# Fitting a nanobody to the strands of ribosomal protein uS9

Exposed β-strands pose a mixed chemical problem when aromatic rings lie beside lysines and an arginine: a binder has to cover the greasy surface while leaving the charges with partners or water. Here a nanobody faces such a site on bacterial small ribosomal subunit protein uS9.

Target sequence: MEMNKIYATGRRKTSVARVFLIPGGKGEITVNGKKLETYFPAHYIDVVKEPFVITETLGKYDVYATVKGGGLTGQAEALRHGISRCLDKIDKERCHKILKSKGFLTRDPRMVQRKHFGLKKARKAPQYSKR

Starting nanobody: DVQLVESGGGVVQPGGSLRLSCVASGYSFEMMEFGWYRQAPGKEREKVAHIDNFGDATYADSAKGRFTISRDESKNTVYLQMNSLRPEDTAAYYCRAWLIINNRYYWGQGTLVTVSS

The two are predicted to dock like this:
Amino acid sequence: MEMNKIYATGRRKTSVARVFLIPGGKGEITVNGKKLETYFPAHYIDVVKEPFVITETLGKYDVYATVKGGGLTGQAEALRHGISRCLDKIDKERCHKILKSKGFLTRDPRMVQRKHFGLKKARKAPQYSKR
Amino acid sequence: DVQLVESGGGVVQPGGSLRLSCVASGYSFEMMEFGWYRQAPGKEREKVAHIDNFGDATYADSAKGRFTISRDESKNTVYLQMNSLRPEDTAAYYCRAWLIINNRYYWGQGTLVTVSS
């Protein structure tokens, strides 16, 4: 019998993740067939677990994921994105707002913060003489 | 558990083509990665092609340009299209699945390919 699972993809730059969450687990996280703490250095473990922390769901799901592309930072963030999308599917009413406020539901949360149009326009047409 | 059933083997002349199929059952197809392996008489089993669960393929040097692995999620089936076949391609061909949930490998029973005139 196949387990009940929730599936989503996650992305960050050239990194991509396929994430399967299994309800009723012990909080076990597997990445590319390895335990989370074997695959990632300790710093990235916190990044991957952040969605569970802020939604107060630690220990409620097992995670089975594959990741590919980019470096470890991108892969950890792609996993975070995919996990967040899974949680949003499970309980959108409870999870959506907090996950969105942290930028965990977008593949590159920094893209919104990079709208400093003045500086970029100044380099291309810096001395607009419109007086 | 996971079951893999290969088909499509047979006898073909040099320069011919065959398409092998591997039907997977027992778990969700999207939670598996697949490979095709082959074993000629008296030789060790060797990798021919692999397809991950992102759909990306890699090939052994002996297969590049002639063989194509693909997967069809709607039919739970993995294919190996073999073109420009040569006598040295004669072997038993095996489908292998890697199941991400238990980190185990599963093998089919094999399908025989014979390339001879």
């Amino acid at each position: 019998m196949e387990m009940n699972k929730i599936y989503a993809t996650g992305r960050r730059k050239t990194s991509v993740a396929r994430v399967f969450l299994i309800p009723g687990g012990k909080g076990e996280i597997t990445v590319n067939g390895k335990k989370l703490e074997t695959y990632f250095p300790a710093h990235y473990i916190d990044v991957v677990k952040e969605p569970f922390v802020i939604t107060e769901t630690l220990g409620k799901y097992d995670v089975y994921a594959t990741v590919k592309g980019g470096g470890l930072t991108g892969q950890a963030e792609a996993l975070r994105h995919g996990i967040s999308r899974c949680l949003d599917k499970i309980d959108k009413e409870r999870c959506h707002k907090i996950l969105k406020s942290k930028g965990f539901l977008t593949r590159d949360p920094r893209m919104v913060q990079r709208k400093h149009f003045g500086l970029k326009k100044a380099r291309k047409a810096p001395q607009y003489s419109k007086r | 558990d996971v079951q893999l059933v290969e088909s499509g083997g047979g006898v073909v002349q040099p320069g011919g083509s065959l398409r092998l199929s591997c039907v997977a059952s027992g778990y969700s197809f999207e939670m598996m990665e697949f490979g095709w392996y082959r074993q000629a008489p008296g030789k060790e089993r060797e990798k021919v092609a692999h397809i991950d669960n992102f759909g990306d393929a890699t090939y052994a040097d002996s297969a590049k340009g002639r063989f194509t692995i693909s997967r069809d999620e709607s039919k739970n089936t993995v294919y190996l299209q073999m073109n420009s076949l040569r006598p040295e391609d004669t072997a038993a061909y095996y489908c292998r699945a890697w199941l991400i949930i238990n980190n185990r490998y599963y093998w089919g029973q094999g399908t025989l390919v014979t390339v001879s005139s």

All structures and binding changes come from a model's prediction of each variant's interface, and none is measured. Numbering runs sequentially along each chain, with no antibody scheme.

At the start, the nanobody's CDR1 loop meets target K5 and F20 through E30 and M31. In CDR2, F54 lies across target V16–R18 and T66–K68, N53 hydrogen-bonds to target R18 and T66, and D52 and D56 pair with target K68. CDR3 reaches target F20, Y64, T66 and the N32/G33 loop.

Mutant 1. L99D/I100Y/I101V, all in CDR3, is strongly favored by the calculation. The nanobody shifts, and where I100 touched target F20, Y100 rests against target N32, G33 and T66, a polar patch that plausibly suits tyrosine. V101 keeps target Y64 and trades M3 for F20, while position 99 still has no stable contact. CDR1 also resettles, bringing Y27 onto target F20, E30 onto target Y7 and M31 onto target R18, while S28 and M31 leave target K5. No single mutation can take the credit, and all three carry forward as the current lead.

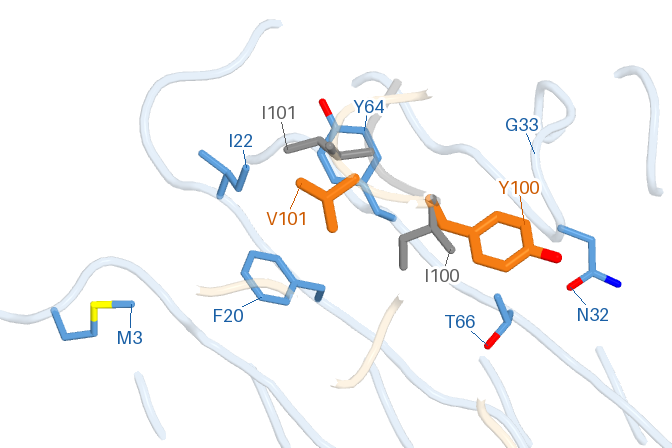
I100Y/I101V near target F20, N32, G33, Y64 and T66, with old side chains gray, new ones orange and target residues blue. The close-ups each come from a single predicted structure, whose polar contacts are dashed; the text goes by what most predictions agree on, which may be fewer bonds.

Mutant 2. W98R/Y100M/V101I is expected to reduce affinity sharply. M100 keeps target T66 but loses N32 and G33, perhaps because a flexible chain covers less than a ring. I101 retains valine's partners, and neither residue at 98 engages the target consistently.

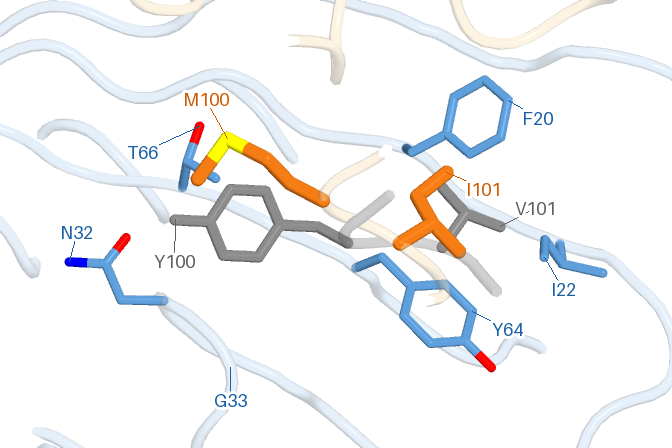
Y100M/V101I beside target F20, N32, G33, Y64 and T66.

Mutant 3. Y27W/E30I/V101W is predicted to be highly deleterious. W101 extends to target I22, but in CDR1 both the E30 salt bridge and the Y27 backbone hydrogen bond to target K5 disappear. Extra hydrophobic bulk seems a poor exchange for those polar links.

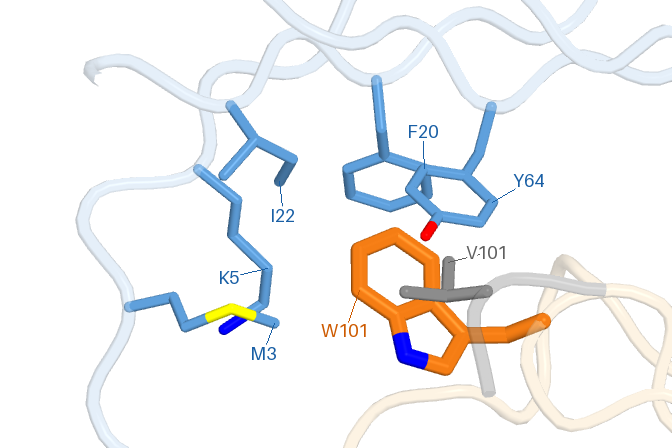
V101W with target F20, I22 and Y64.

Mutant 4. Y27H/F54N/Y100G is heavily disfavored by the calculation. Each loop gives up a large ring that lay against the target, and the small, polar N54 is unlikely to cover the strands as phenylalanine does. The complex cannot be modelled reliably, so the new contacts are unknown.

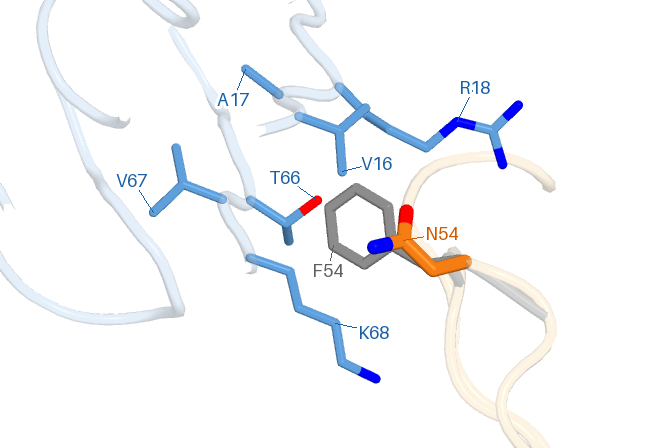
F54N, overlaid on the lead's pose, with target V16–R18 and T66–K68.

Mutant 5. For S28E/E30D/F54H, the expected loss of affinity is large. S28 has no lasting contact to lose, but the shorter D30 may struggle to reach target K5, and histidine offers the strands a more polar ring. With the binding geometry uncertain, these remain inferences.

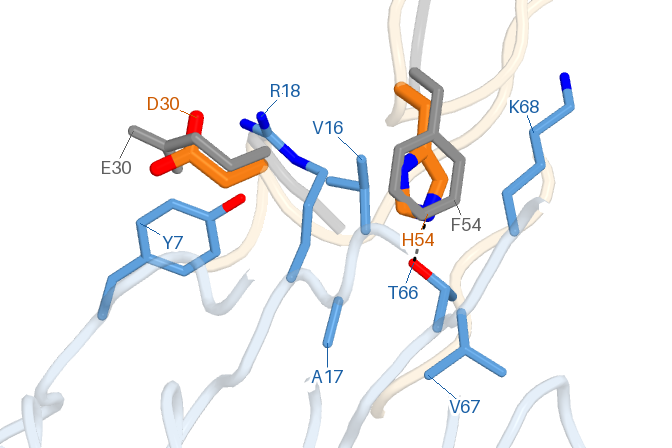
F54H/E30D with target Y7, V16–R18 and T66–K68.

Mutant 6. S28A/F54A/V101A is also strongly disfavored by the calculation, and no dependable arrangement emerges. Methyl groups probably cannot replace F54 on the strands or V101 against target F20 and Y64.

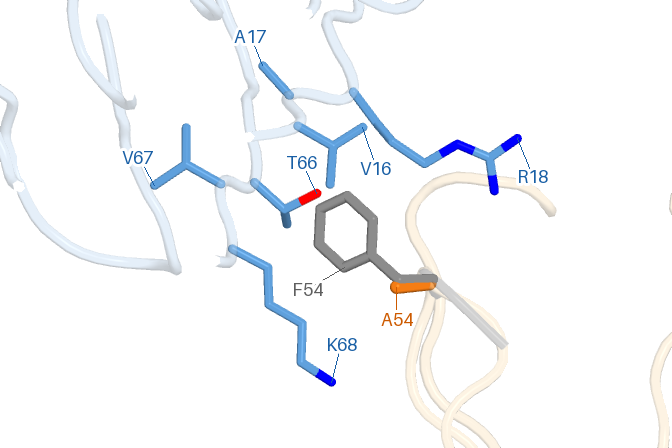
F54A, placed on the lead's pose, facing target V16–R18 and T66–K68.

Mutant 7. E30D/Y100F/V101I is predicted to be severely deleterious, conservative though it looks. It shortens the acid paired with target K5, removes the hydroxyl from the ring by the target's loop and enlarges the side chain at target F20. The modelled placement is too uncertain to show which matters.

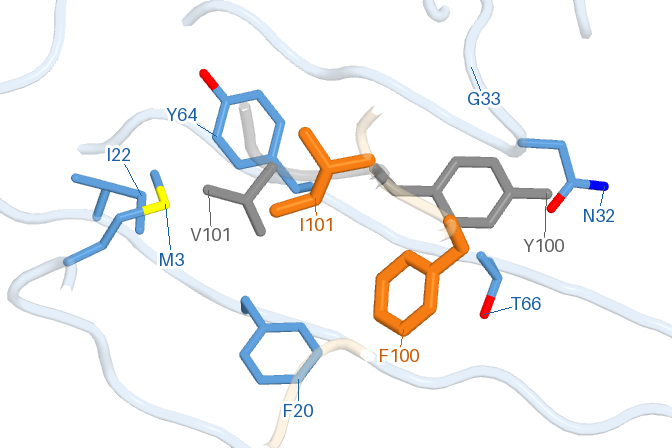
Y100F/V101I among target F20, N32, G33, Y64 and T66.

Mutant 8. Y27L/S28V/H50W is expected to enhance affinity. L27 gives up tyrosine's contacts with target M3, K5 and F20, while V28 meets F20 from a position where serine had no stable partner. Binder M31 also gains target Y64. A small hydrophobic group plausibly suits the F20 ring, though an indirect effect of H50W in CDR2, with no persistent contact before or after, cannot be excluded. This mutant becomes the current lead.

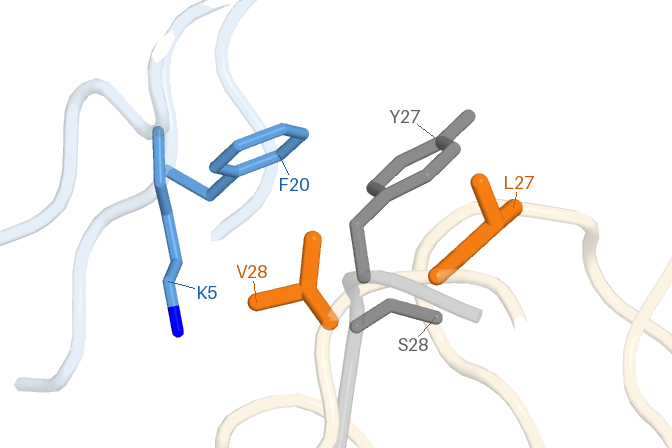
Y27L/S28V by target K5 and F20, with the earlier binder overlaid on the new pose.

Mutant 9. With N53G/F54L/W98K, predicted affinity falls steeply, and the nanobody has no well-defined position. Glycine removes the amide beside target T66 and may loosen CDR2, while leucine lacks the flat face of F54.

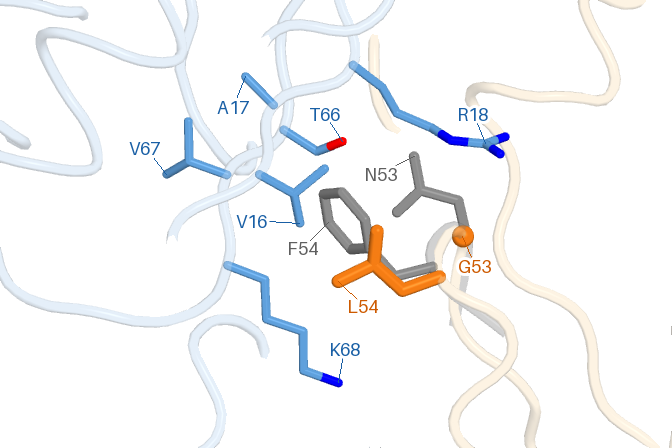
F54L/N53G, superimposed on the lead's pose, with target V16–R18 and T66–K68.

Mutant 10. G26Y/N53Y/Y100N is disfavored by the calculation by a wide margin. No trustworthy complex results, but tyrosine may be too bulky where N53 bonds to target T66, and N100 may cover too little of the target's loop. G26 has no regular partner in the lead.

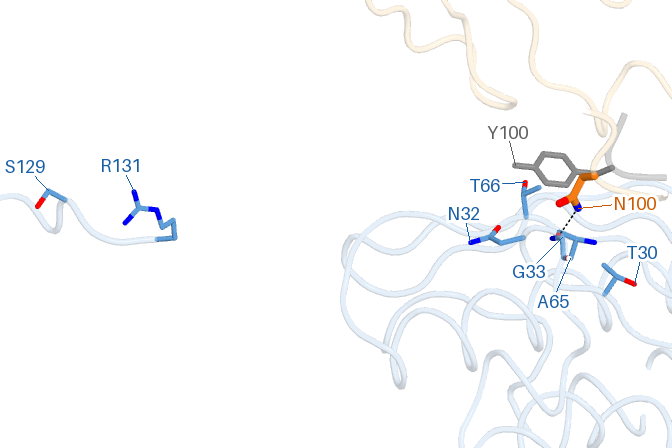
Y100N near target N32, G33 and T66.

Mutant 11. E30D/N53G/F54W is expected to reduce affinity greatly. Tryptophan keeps position 54 aromatic but changes its shape, while the partners of target K5 and T66 are trimmed. The geometry is unresolved, and any of these could be responsible.

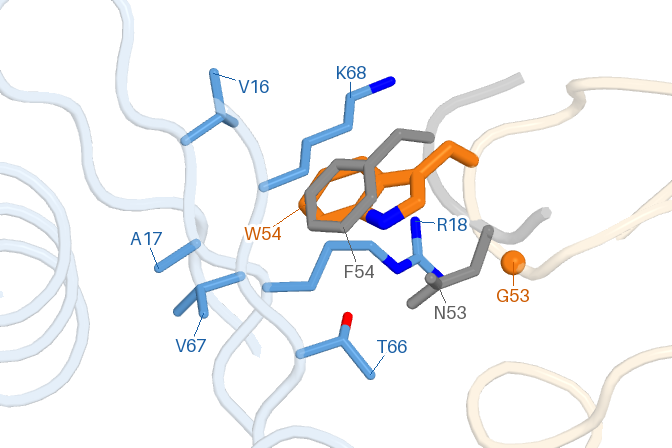
F54W/N53G with target V16–R18 and T66–K68.

Mutant 12. F54G/Y100F/V101P is predicted to be very deleterious. Glycine deletes the ring spanning the target's strands, F100 lacks the hydroxyl, and proline may distort CDR3. There is no reliable structure to separate these effects.

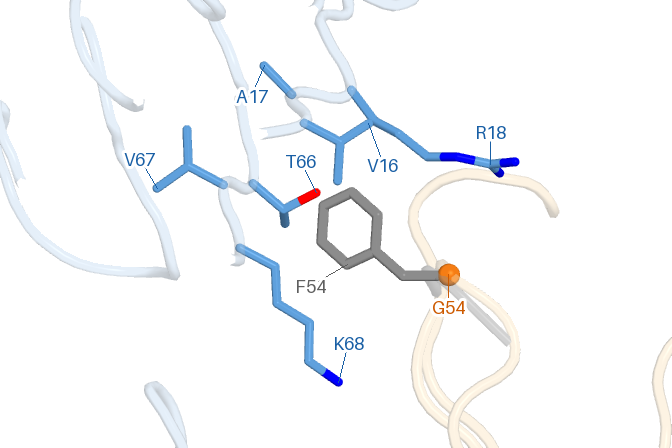
F54G, set onto the lead's pose, opposite target V16–R18 and T66–K68.

Mutant 13. N53D/F54N/Y105F is strongly disfavored by the calculation. An acid near target R18 might seem attractive, but it comes with the loss of the F54 ring, and no clear binding mode emerges. In the lead, Y105 of CDR3 makes no sustained target contact.

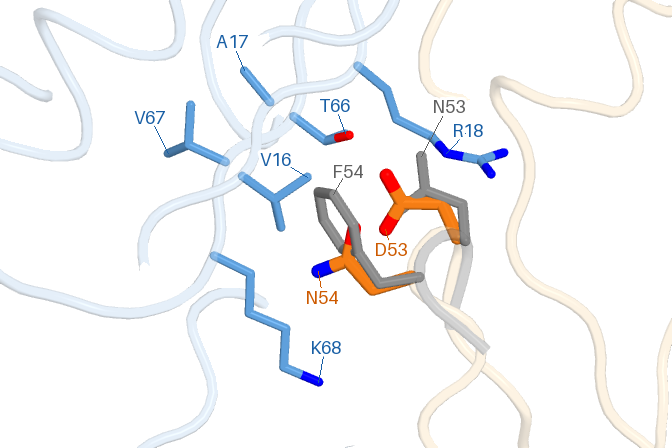
F54N/N53D, overlaid on the lead's pose, beside target V16–R18 and T66–K68.

Mutant 14. D52F/F54W/Y105E brings a large drop in expected affinity. Target K68 loses an acidic partner, and two bulky rings may crowd CDR2, although the model is too unsure of the complex to confirm this.

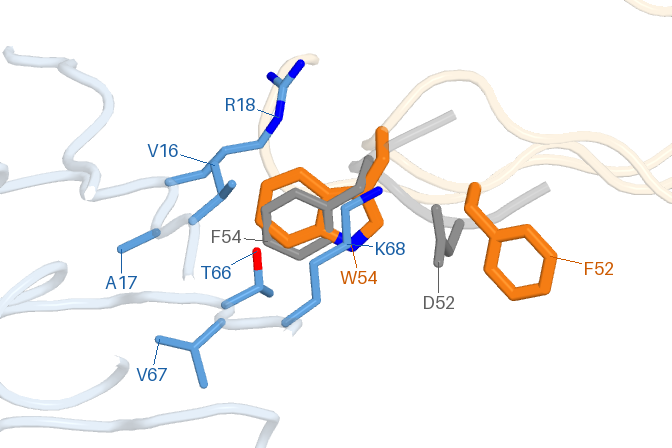
F54W/D52F with target V16–R18 and T66–K68.

Mutant 15. F54L/D56N/Y105F is predicted to be highly deleterious. L54 still touches target V16, R18 and K68 but misses A17, T66 and V67. Neutral N56 loses the salt bridge to target K68, and as the nanobody moves, D52 loses its own. This suggests that strand coverage and charge pairing support each other.

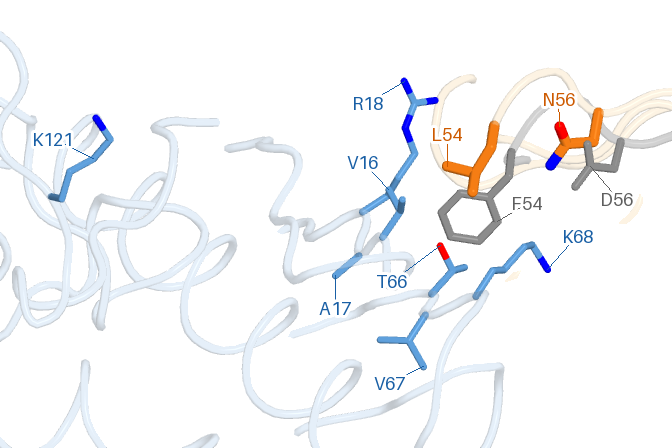
F54L/D56N near target V16–R18 and T66–K68.

Mutant 16. L27Y/Y100I/V101I, which restores three starting residues, is heavily disfavored by the calculation. Y27 regains target F20 and I101 keeps valine's partners, but I100 holds only target T66, and binder M31 leaves target F20 as the complex shifts. As in mutant 2, uncovering target N32 and G33 may contribute.

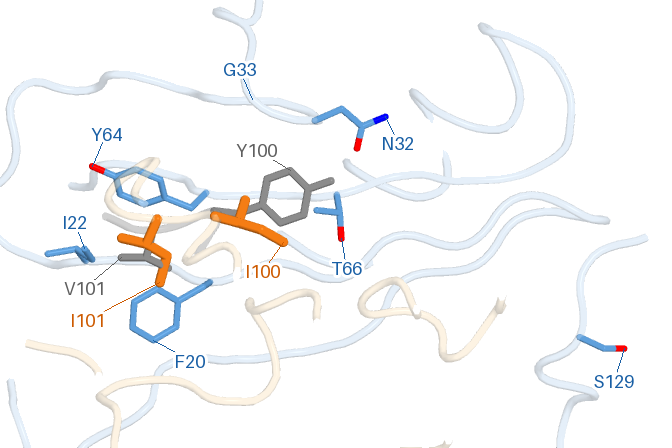
Y100I/V101I with target F20, N32, G33, Y64 and T66.

The best design is mutant 8, which carries Y27L/S28V/H50W/L99D/I100Y/I101V. The calculation strongly favors it over the start and models its interface with confidence.

Final nanobody: DVQLVESGGGVVQPGGSLRLSCVASGLVFEMMEFGWYRQAPGKEREKVAWIDNFGDATYADSAKGRFTISRDESKNTVYLQMNSLRPEDTAAYYCRAWDYVNNRYYWGQGTLVTVSS

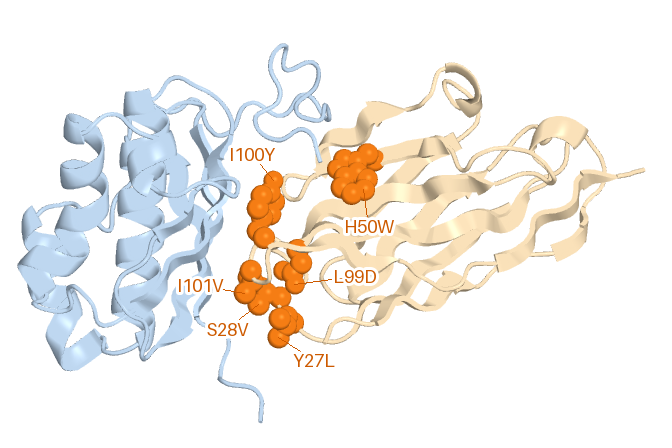
The final complex, with the target pale blue, the nanobody pale orange and side chains that differ from the start as orange spheres.

Against this target, the predictions favor a CDR2 with phenylalanine at 54 across the strands, asparagine at 53 bonding to target R18 and T66, and acids at 52 and 56 for target K68. Binder E30 and framework E73 likewise pair with target K5 and R18. Around target F20 and Y64, they favor modest hydrophobic side chains (V28, M31 and V101), with tyrosine at 100 against the target's N32/G33 loop.

They disfavor combinations that replace F54 or Y100, even with other aromatics, that shorten or neutralize the interface acids, or that change N53 or V101. Because mutations always come in groups, these are patterns across mutants, and the cost of any single change remains an inference.